# Designing a minibinder against KHDC1-like protein: what each substitution teaches

The target is KHDC1-like protein from Rodentia, and the chain modelled here may be just one domain of it. The binder is a 78-residue minibinder built from helices.

Target sequence: MGAWWTWPENFDAPLVFYLTEEQEKVIFGQGDAFLPCIEKHSHTLIQLEPWFTATSHTQVTVVGPPKAKQWLRNMVQYLGHQDARCQAQGLEMLQHVRSQPLTKEDLAFSFIACPDTVLLLS

Starting binder sequence: MSEEERRKRRKERLARLFEIKDELKEDHPEKFKEKFSSFIQPIIDAYEEYAESGGESESNKEYVSALKALLEAVESED

Predicted starting complex, target first:
């Protein structure tokens, strides 16, 4: 995963989803302190903007290689799942991407299927 | 998040966006305008829609102006 942002295709089909204030704090830390390391390690650019509705939600927009976007989508889905095994998997993924770069092997890895298949993005 | 932390975060983000723009242009001058603009314009649109609903703030105004300046720089490049 060299300089992914020099490939125009990696700006196609941005991944968009929405986080509550609490979810943002879990993923990106206090004041989004972990945002730069998660971007660097996941090979993506992550925009965090206020979602201008009546709630304190954050709109997240991710550009980058498709497998990197999918990996991040899976992490967020697991973190938000009601099943504790899925939540634990999501936390493992989060700790991993905070501490070290995702490898090709990480991006190709098939995760444990959740009992309730998550089809939601947005 | 305090207003100072938000302004600092946005300044760092803008620096990153300018860096990405320059590197994308260097490698793909024929595509960078379309791809980069399509990524940034929706952000500007969202802030402007928020401002129309009475939600404008000085810090958001500064950020939108900087994003617009970035897009103007993109459109003026050869």

Nobody has measured how well any of these designs bind: the structures and the rankings alike are computed predictions.

The target's site mixes greasy and charged surface. Trp5, Thr6, Pro8 and Phe11 form one area, with Asp12 nearby. Leu45, Gln47, Glu49, Thr61 and Val63 lie on strands, Phe52 sits in a loop, and Asp32 and Glu39 add negative charge.

In the starting model, helix 1 of the binder brings Ile20 and Leu24 to the greasy area, while Arg13 forms a salt bridge with the target's Glu39. On helix 2, Phe39 covers the target's Leu45, Gln47, Thr61 and Val63, Lys35 pairs with its Asp12, and Tyr47 reaches its Glu49, Pro50 and Phe52. Each round below changes the running best, which at first is this starting design.

## Round 1: arginine 9 to lysine, with glutamate 56 to leucine

This round pairs a substitution in helix 1, arginine 9 to lysine, with one in a loop, glutamate 56 to leucine. The pair ranks higher and becomes the running best.

Arg9 hydrogen-bonds to the backbone of the target's Gly31 and forms a salt bridge with its Asp32. Lys9 keeps the first contact and loses the second. Residue 56 has no steady target contact before or after. A lost salt bridge doesn't explain a gain, and because the two changes arrive together, neither can be given the credit.

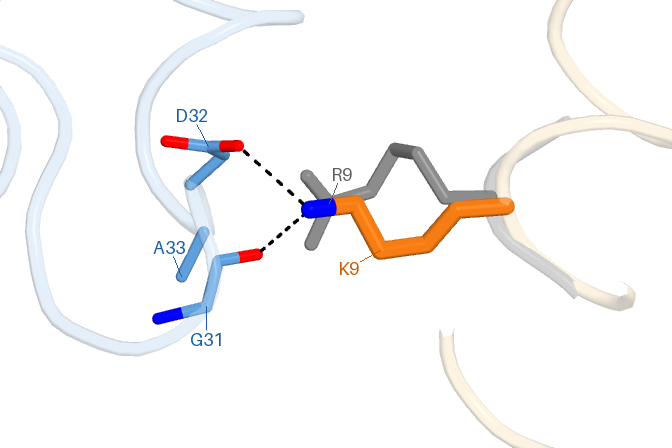
Close-up of arginine 9 to lysine near the target's Gly31, Asp32 and Ala33, with the old side chain in gray, the new one in orange and the target's residues in blue. In every panel, a dashed line is a polar contact in that particular model; the text follows the consensus of the predictions, so the two can differ.

## Round 2: aspartate 27 to leucine

Near the end of helix 1, aspartate 27 becomes leucine. The design ranks about level with the running best, which stays as it was.

Both side chains rest against the target's Thr6. Leucine is greasier, but Thr6 is a small, partly polar partner, so there is probably little for the extra bulk to gain.

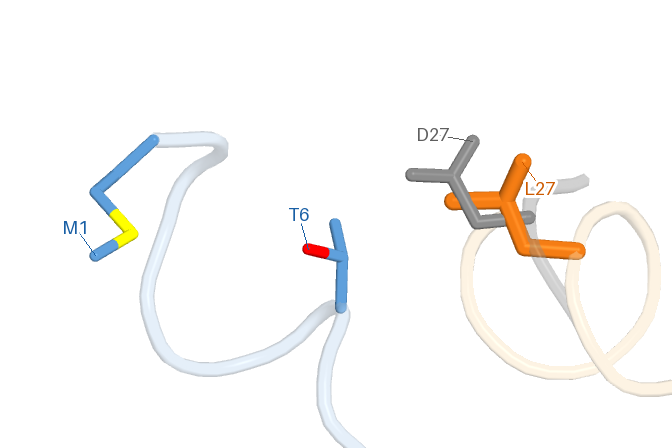
Close-up of aspartate 27 to leucine, with the target's Met1 and Thr6.

## Round 3: tyrosine 50 to glycine

On helix 2, tyrosine 50 becomes glycine. This version is predicted to bind more tightly, and it is carried forward.

Tyr50 lies against the target's Phe52, and Gly50 only grazes it. Arg13 also loses its hydrogen bond to the target's Gln47. On contacts alone this looks like a loss, and glycine usually makes a helix less stable, so the contacts don't explain the result.

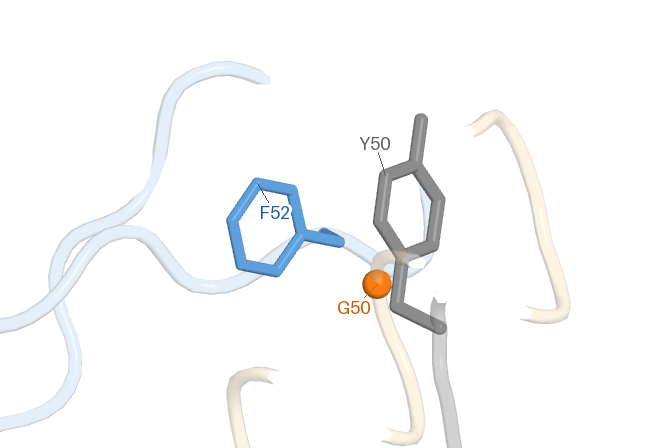
Close-up of tyrosine 50 to glycine, with the target's Phe52.

## Round 4: glycine 50 to leucine

The same position is changed again, from glycine 50 to leucine. The result ranks lower, so glycine stays.

Leu50 does make new contacts, with the target's Pro50 and Phe52, and the hydrogen bond from Arg13 to the target's Gln47 returns. But the binder's Tyr47 and Leu56, which both touch Phe52 in the running best, no longer do. A likely reading is that bulk at position 50 crowds out neighbors that use the same aromatic ring.

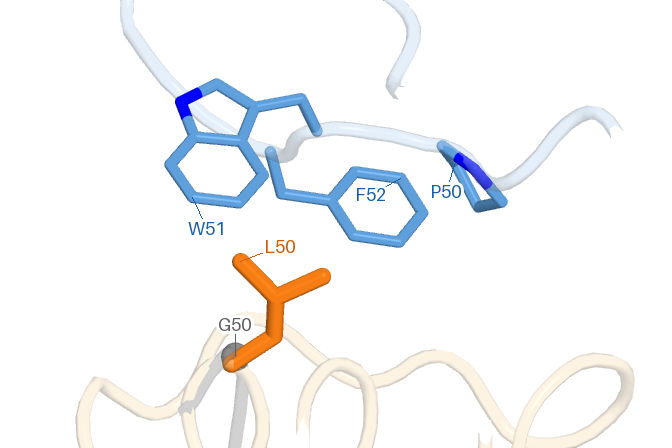
Close-up of glycine 50 to leucine, with the target's Pro50, Trp51 and Phe52.

## Round 5: alanine 46 to isoleucine

One turn earlier on helix 2, alanine 46 becomes isoleucine. The design ranks higher and is the new running best.

Ala46 is too short to do more than brush the target's Phe52 and Gln59. Ile46 settles against both and also reaches Glu49, while Arg13 regains its hydrogen bond to the target's Gln47. The larger greasy side chain probably covers surface, Phe52 above all, that alanine leaves open.

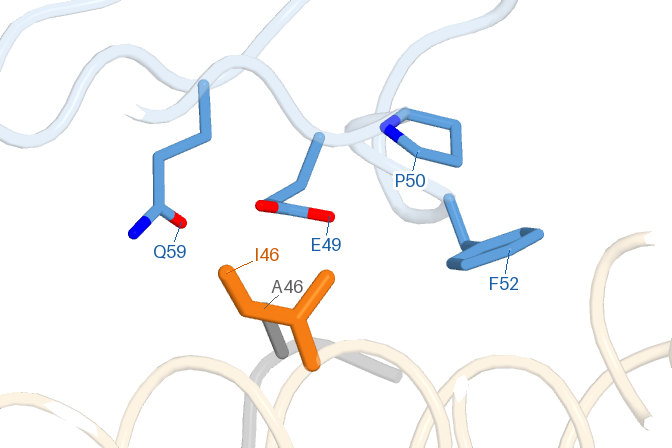
Close-up of alanine 46 to isoleucine, with the target's Glu49, Pro50, Phe52 and Gln59.

## Round 6: tyrosine 63 to phenylalanine

In helix 3, tyrosine 63 becomes phenylalanine, a change that removes a single hydroxyl group. The variant is predicted to bind more weakly and is set aside.

Tyr63 hydrogen-bonds to the target's Gln47. Phe63 can't, and is left with only slight contact with Gln47 and Glu49. Lys35 picks up a contact with the target's Phe11, which evidently doesn't make up the difference. The simplest inference is that polar Gln47 misses its polar partner.

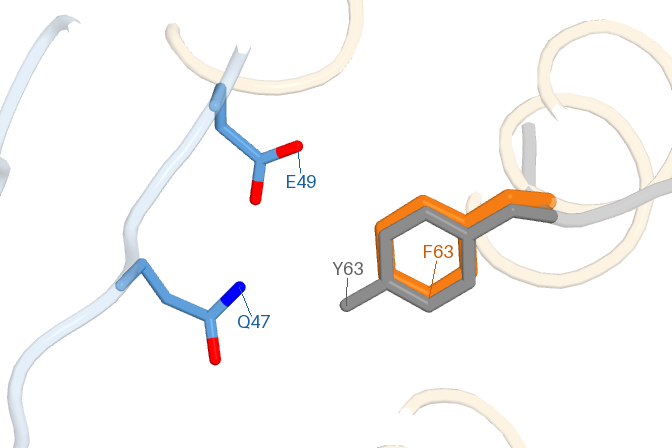
Close-up of tyrosine 63 to phenylalanine, with the target's Gln47 and Glu49.

## Round 7: serine 53 to arginine

Toward the end of helix 2, serine 53 becomes arginine. The ranking hardly moves, and the running best keeps its serine.

Ser53 just grazes the target's Phe52, whereas Arg53 lies against it. The added contact brings no predicted benefit, perhaps because the binder already covers Phe52 from other positions.

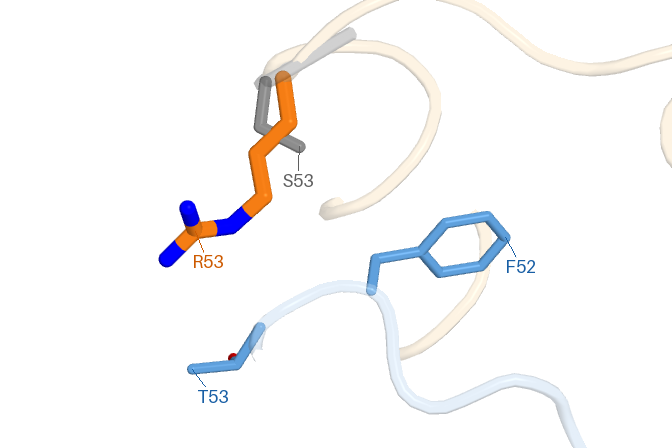
Close-up of serine 53 to arginine, with the target's Phe52 and Thr53.

## Round 8: isoleucine 43 to leucine

In the middle of helix 2, isoleucine 43 becomes leucine. Predicted binding is essentially unchanged, and isoleucine stays.

Both residues cover the target's Gln47 and Glu49, and Leu43 adds Thr61. Elsewhere, the binder's Phe36 gains a contact with the target's Phe11, while Tyr47 loses its hydrogen bond to Glu49. The two side chains are equal in size and equally greasy, which fits a near tie.

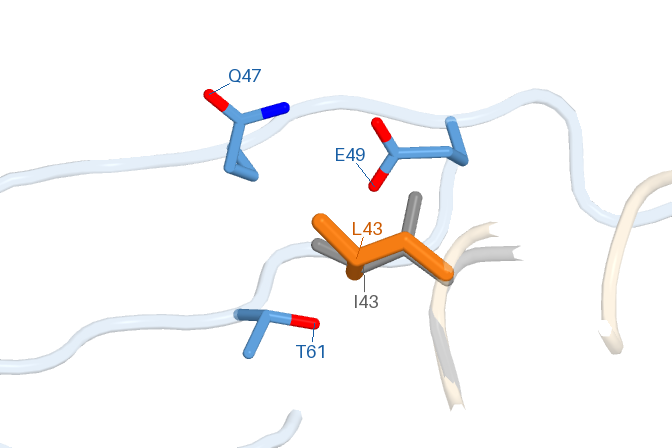
Close-up of isoleucine 43 to leucine, with the target's Gln47, Glu49 and Thr61.

## Round 9: aspartate 27 to threonine

Position 27 comes up again, this time as aspartate to threonine. Once more the design ranks about the same, and aspartate is kept.

Thr27 still touches the target's Thr6 and adds a hydrogen bond to its backbone. Acidic, greasy and small polar side chains all score alike here, so this spot probably contributes little.

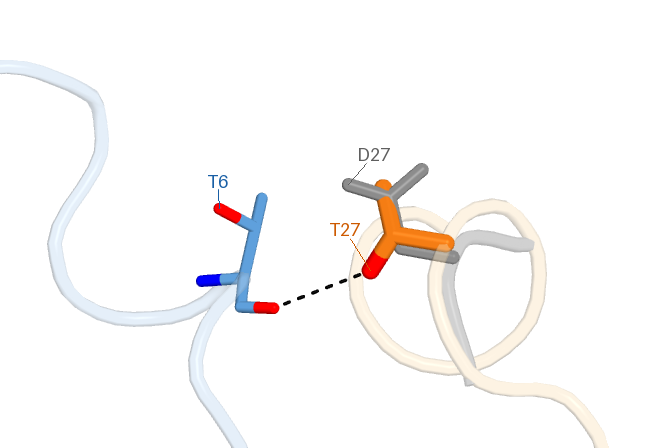
Close-up of aspartate 27 to threonine, with the target's Thr6.

## Round 10: lysine 35 to histidine

Near the start of helix 2, lysine 35 becomes histidine. This one is a tie too, and lysine remains in the running best.

Lys35 rests on the target's Pro8 and forms a salt bridge with its Asp12. His35 keeps Pro8, touches Glu9, and hydrogen-bonds to both Asp12 and the backbone of Pro8. Keeping a polar link to Asp12 may be what holds the design level.

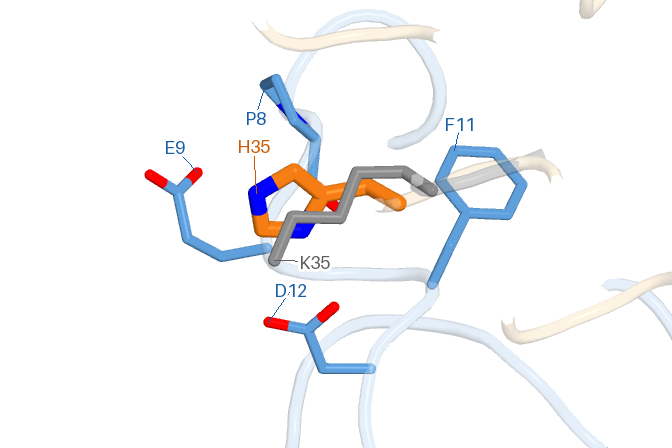
Close-up of lysine 35 to histidine, with the target's Pro8, Glu9, Phe11 and Asp12.

## Round 11: histidine 28 to proline

In the loop after helix 1, histidine 28 becomes proline. The design ranks far lower and is dropped.

His28 rests against the target's Pro8, and Pro28 has no steady contact at all. The damage spreads through helix 1: Ile20 loses the target's Phe11, Leu24 loses Pro8, and Asp27 loses Thr6. A new contact between Phe36 and Phe11 doesn't compensate. Proline is rigid, so it may well shift the end of the helix.

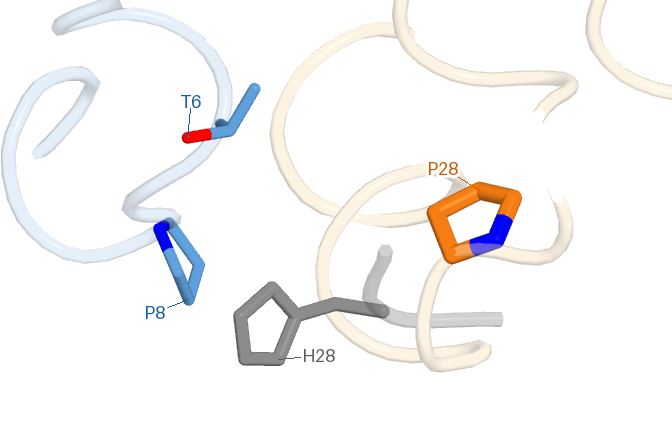
Close-up of histidine 28 to proline, with the target's Thr6 and Pro8.

## Round 12: proline 42 to phenylalanine, with isoleucine 43 to methionine

Two neighbors on helix 2 change together, proline 42 to phenylalanine and isoleucine 43 to methionine. The pair is predicted to bind much more weakly, and the running best stands.

Pro42 has no steady target contact, while Phe42 reaches the target's Pro14, Val16 and Thr61. Met43 keeps Gln47 but loses Glu49. Around them, Ile20 lets go of the target's Leu45 and Phe39 lets go of its Gln47, even as new salt bridges form from Arg10 to Glu49 and from Lys31 to Glu9. The bulk of Phe42 may push the binder out of place, but the two substitutions can't be separated.

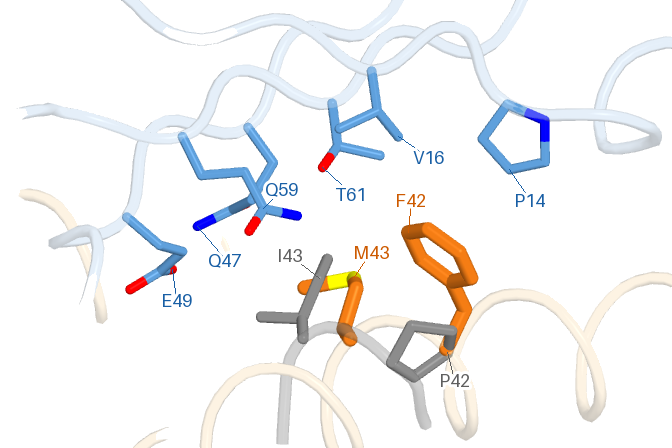
Close-up of proline 42 to phenylalanine and isoleucine 43 to methionine, with the target's Pro14, Val16, Gln47, Glu49, Gln59 and Thr61.

## Round 13: lysine 35 to arginine

Back at position 35, lysine becomes arginine, and the positive charge is kept. Even so, the design ranks far lower and goes no further.

Arg35 retains the contact with the target's Pro8 and the salt bridge with its Asp12, and adds a hydrogen bond to the backbone of Pro8. Nothing in these contacts accounts for so large a drop.

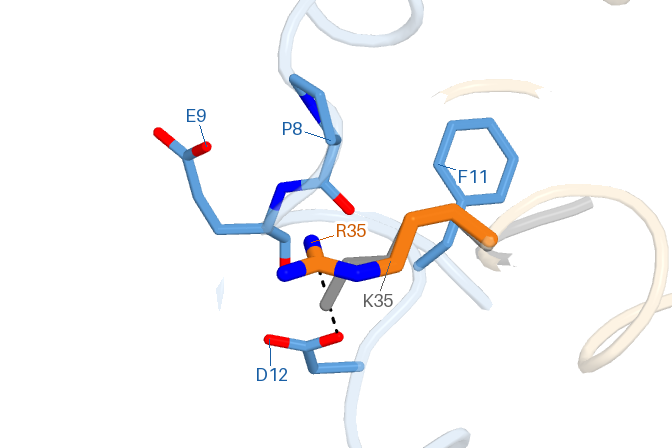
Close-up of lysine 35 to arginine, with the target's Pro8, Glu9, Phe11 and Asp12.

## Round 14: phenylalanine 39 to asparagine

At the center of helix 2, phenylalanine 39 becomes asparagine. Predicted binding is far weaker, and phenylalanine stays.

Phe39 touches the target's Phe11, Leu45, Gln47, Thr61 and Val63, more residues than any other binder side chain. With Asn39, the model no longer places the binder reliably, so its contacts can't be read. A small polar side chain is probably a poor match for so greasy a patch.

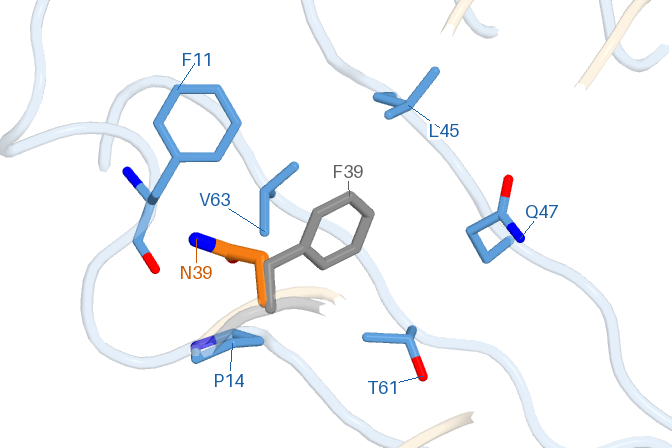
Close-up of phenylalanine 39 to asparagine, with the variant laid onto the earlier design's pose and the target's Phe11, Pro14, Leu45, Gln47, Thr61 and Val63 drawn.

## Round 15: lysine 35 to histidine, with serine 53 to arginine

Two substitutions already seen singly are now combined, lysine 35 to histidine and serine 53 to arginine. Together they rank about even with the running best, which doesn't change.

His35 again hydrogen-bonds to the target's Asp12 and to the backbone of Pro8, and Arg53 again lies against Phe52. Each was neutral alone, and the pair shows no sign of adding up to more.

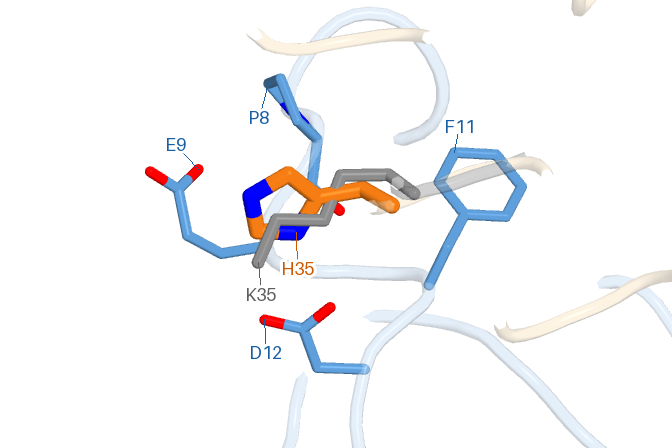
Close-up of lysine 35 to histidine, with the target's Pro8, Glu9, Phe11 and Asp12.

## Round 16: glutamate 23 to aspartate, with lysine 35 to aspartate

One change falls in each of the first two helices: glutamate 23 to aspartate and lysine 35 to aspartate. The pair ranks far lower and is rejected.

Asp23 keeps both the hydrogen bond and the contact with the target's Trp5. Asp35 still touches Pro8, but now sets a negative charge close to the target's Asp12. That repulsion is the likelier culprit, though no round tests either change alone.

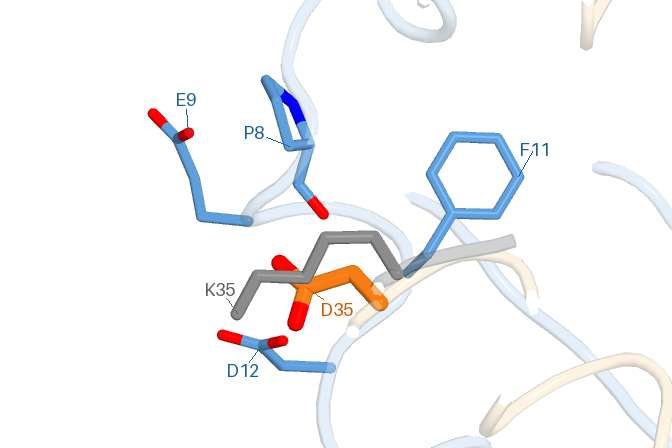
Close-up of lysine 35 to aspartate, with the target's Pro8, Glu9, Phe11 and Asp12.

## The final design

The best design overall is the one from round 5. It carries lysine 9, leucine 56, glycine 50 and isoleucine 46, and ranks far higher than the starting design.

Final binder sequence: MSEEERRKKRKERLARLFEIKDELKEDHPEKFKEKFSSFIQPIIDIYEEGAESGGLSESNKEYVSALKALLEAVESED

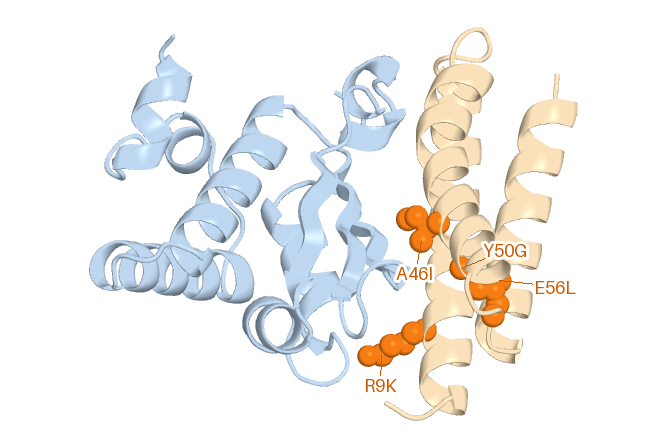
The whole final complex, with the target in pale blue, the binder in pale orange, and the side chains that differ from the start as orange spheres.

## What this target wants from a binder

The predictions favor a greasy core on helix 2. Position 39 wants a large aromatic such as phenylalanine over the target's Phe11, Leu45 and Val63, and asparagine fails there. Position 46 gains from isoleucine, and position 43 accepts isoleucine or leucine.

Around that core, the chemistry is more particular. Position 63 does best with tyrosine, which can hydrogen-bond to Gln47. Position 35, facing Asp12, accepts lysine or histidine but not arginine, so positive charge alone isn't enough; aspartate also looks unwise, though it was tried only alongside another change. Position 50 favors glycine over tyrosine or leucine.

Avoid proline at position 28. Be wary of phenylalanine at 42 with methionine at 43, a pair that fails without showing which is to blame. Lysine 9 and leucine 56 help as a pair, with their shares unknown. Positions 27 and 53 tolerate change, so they are poor places to look for large gains.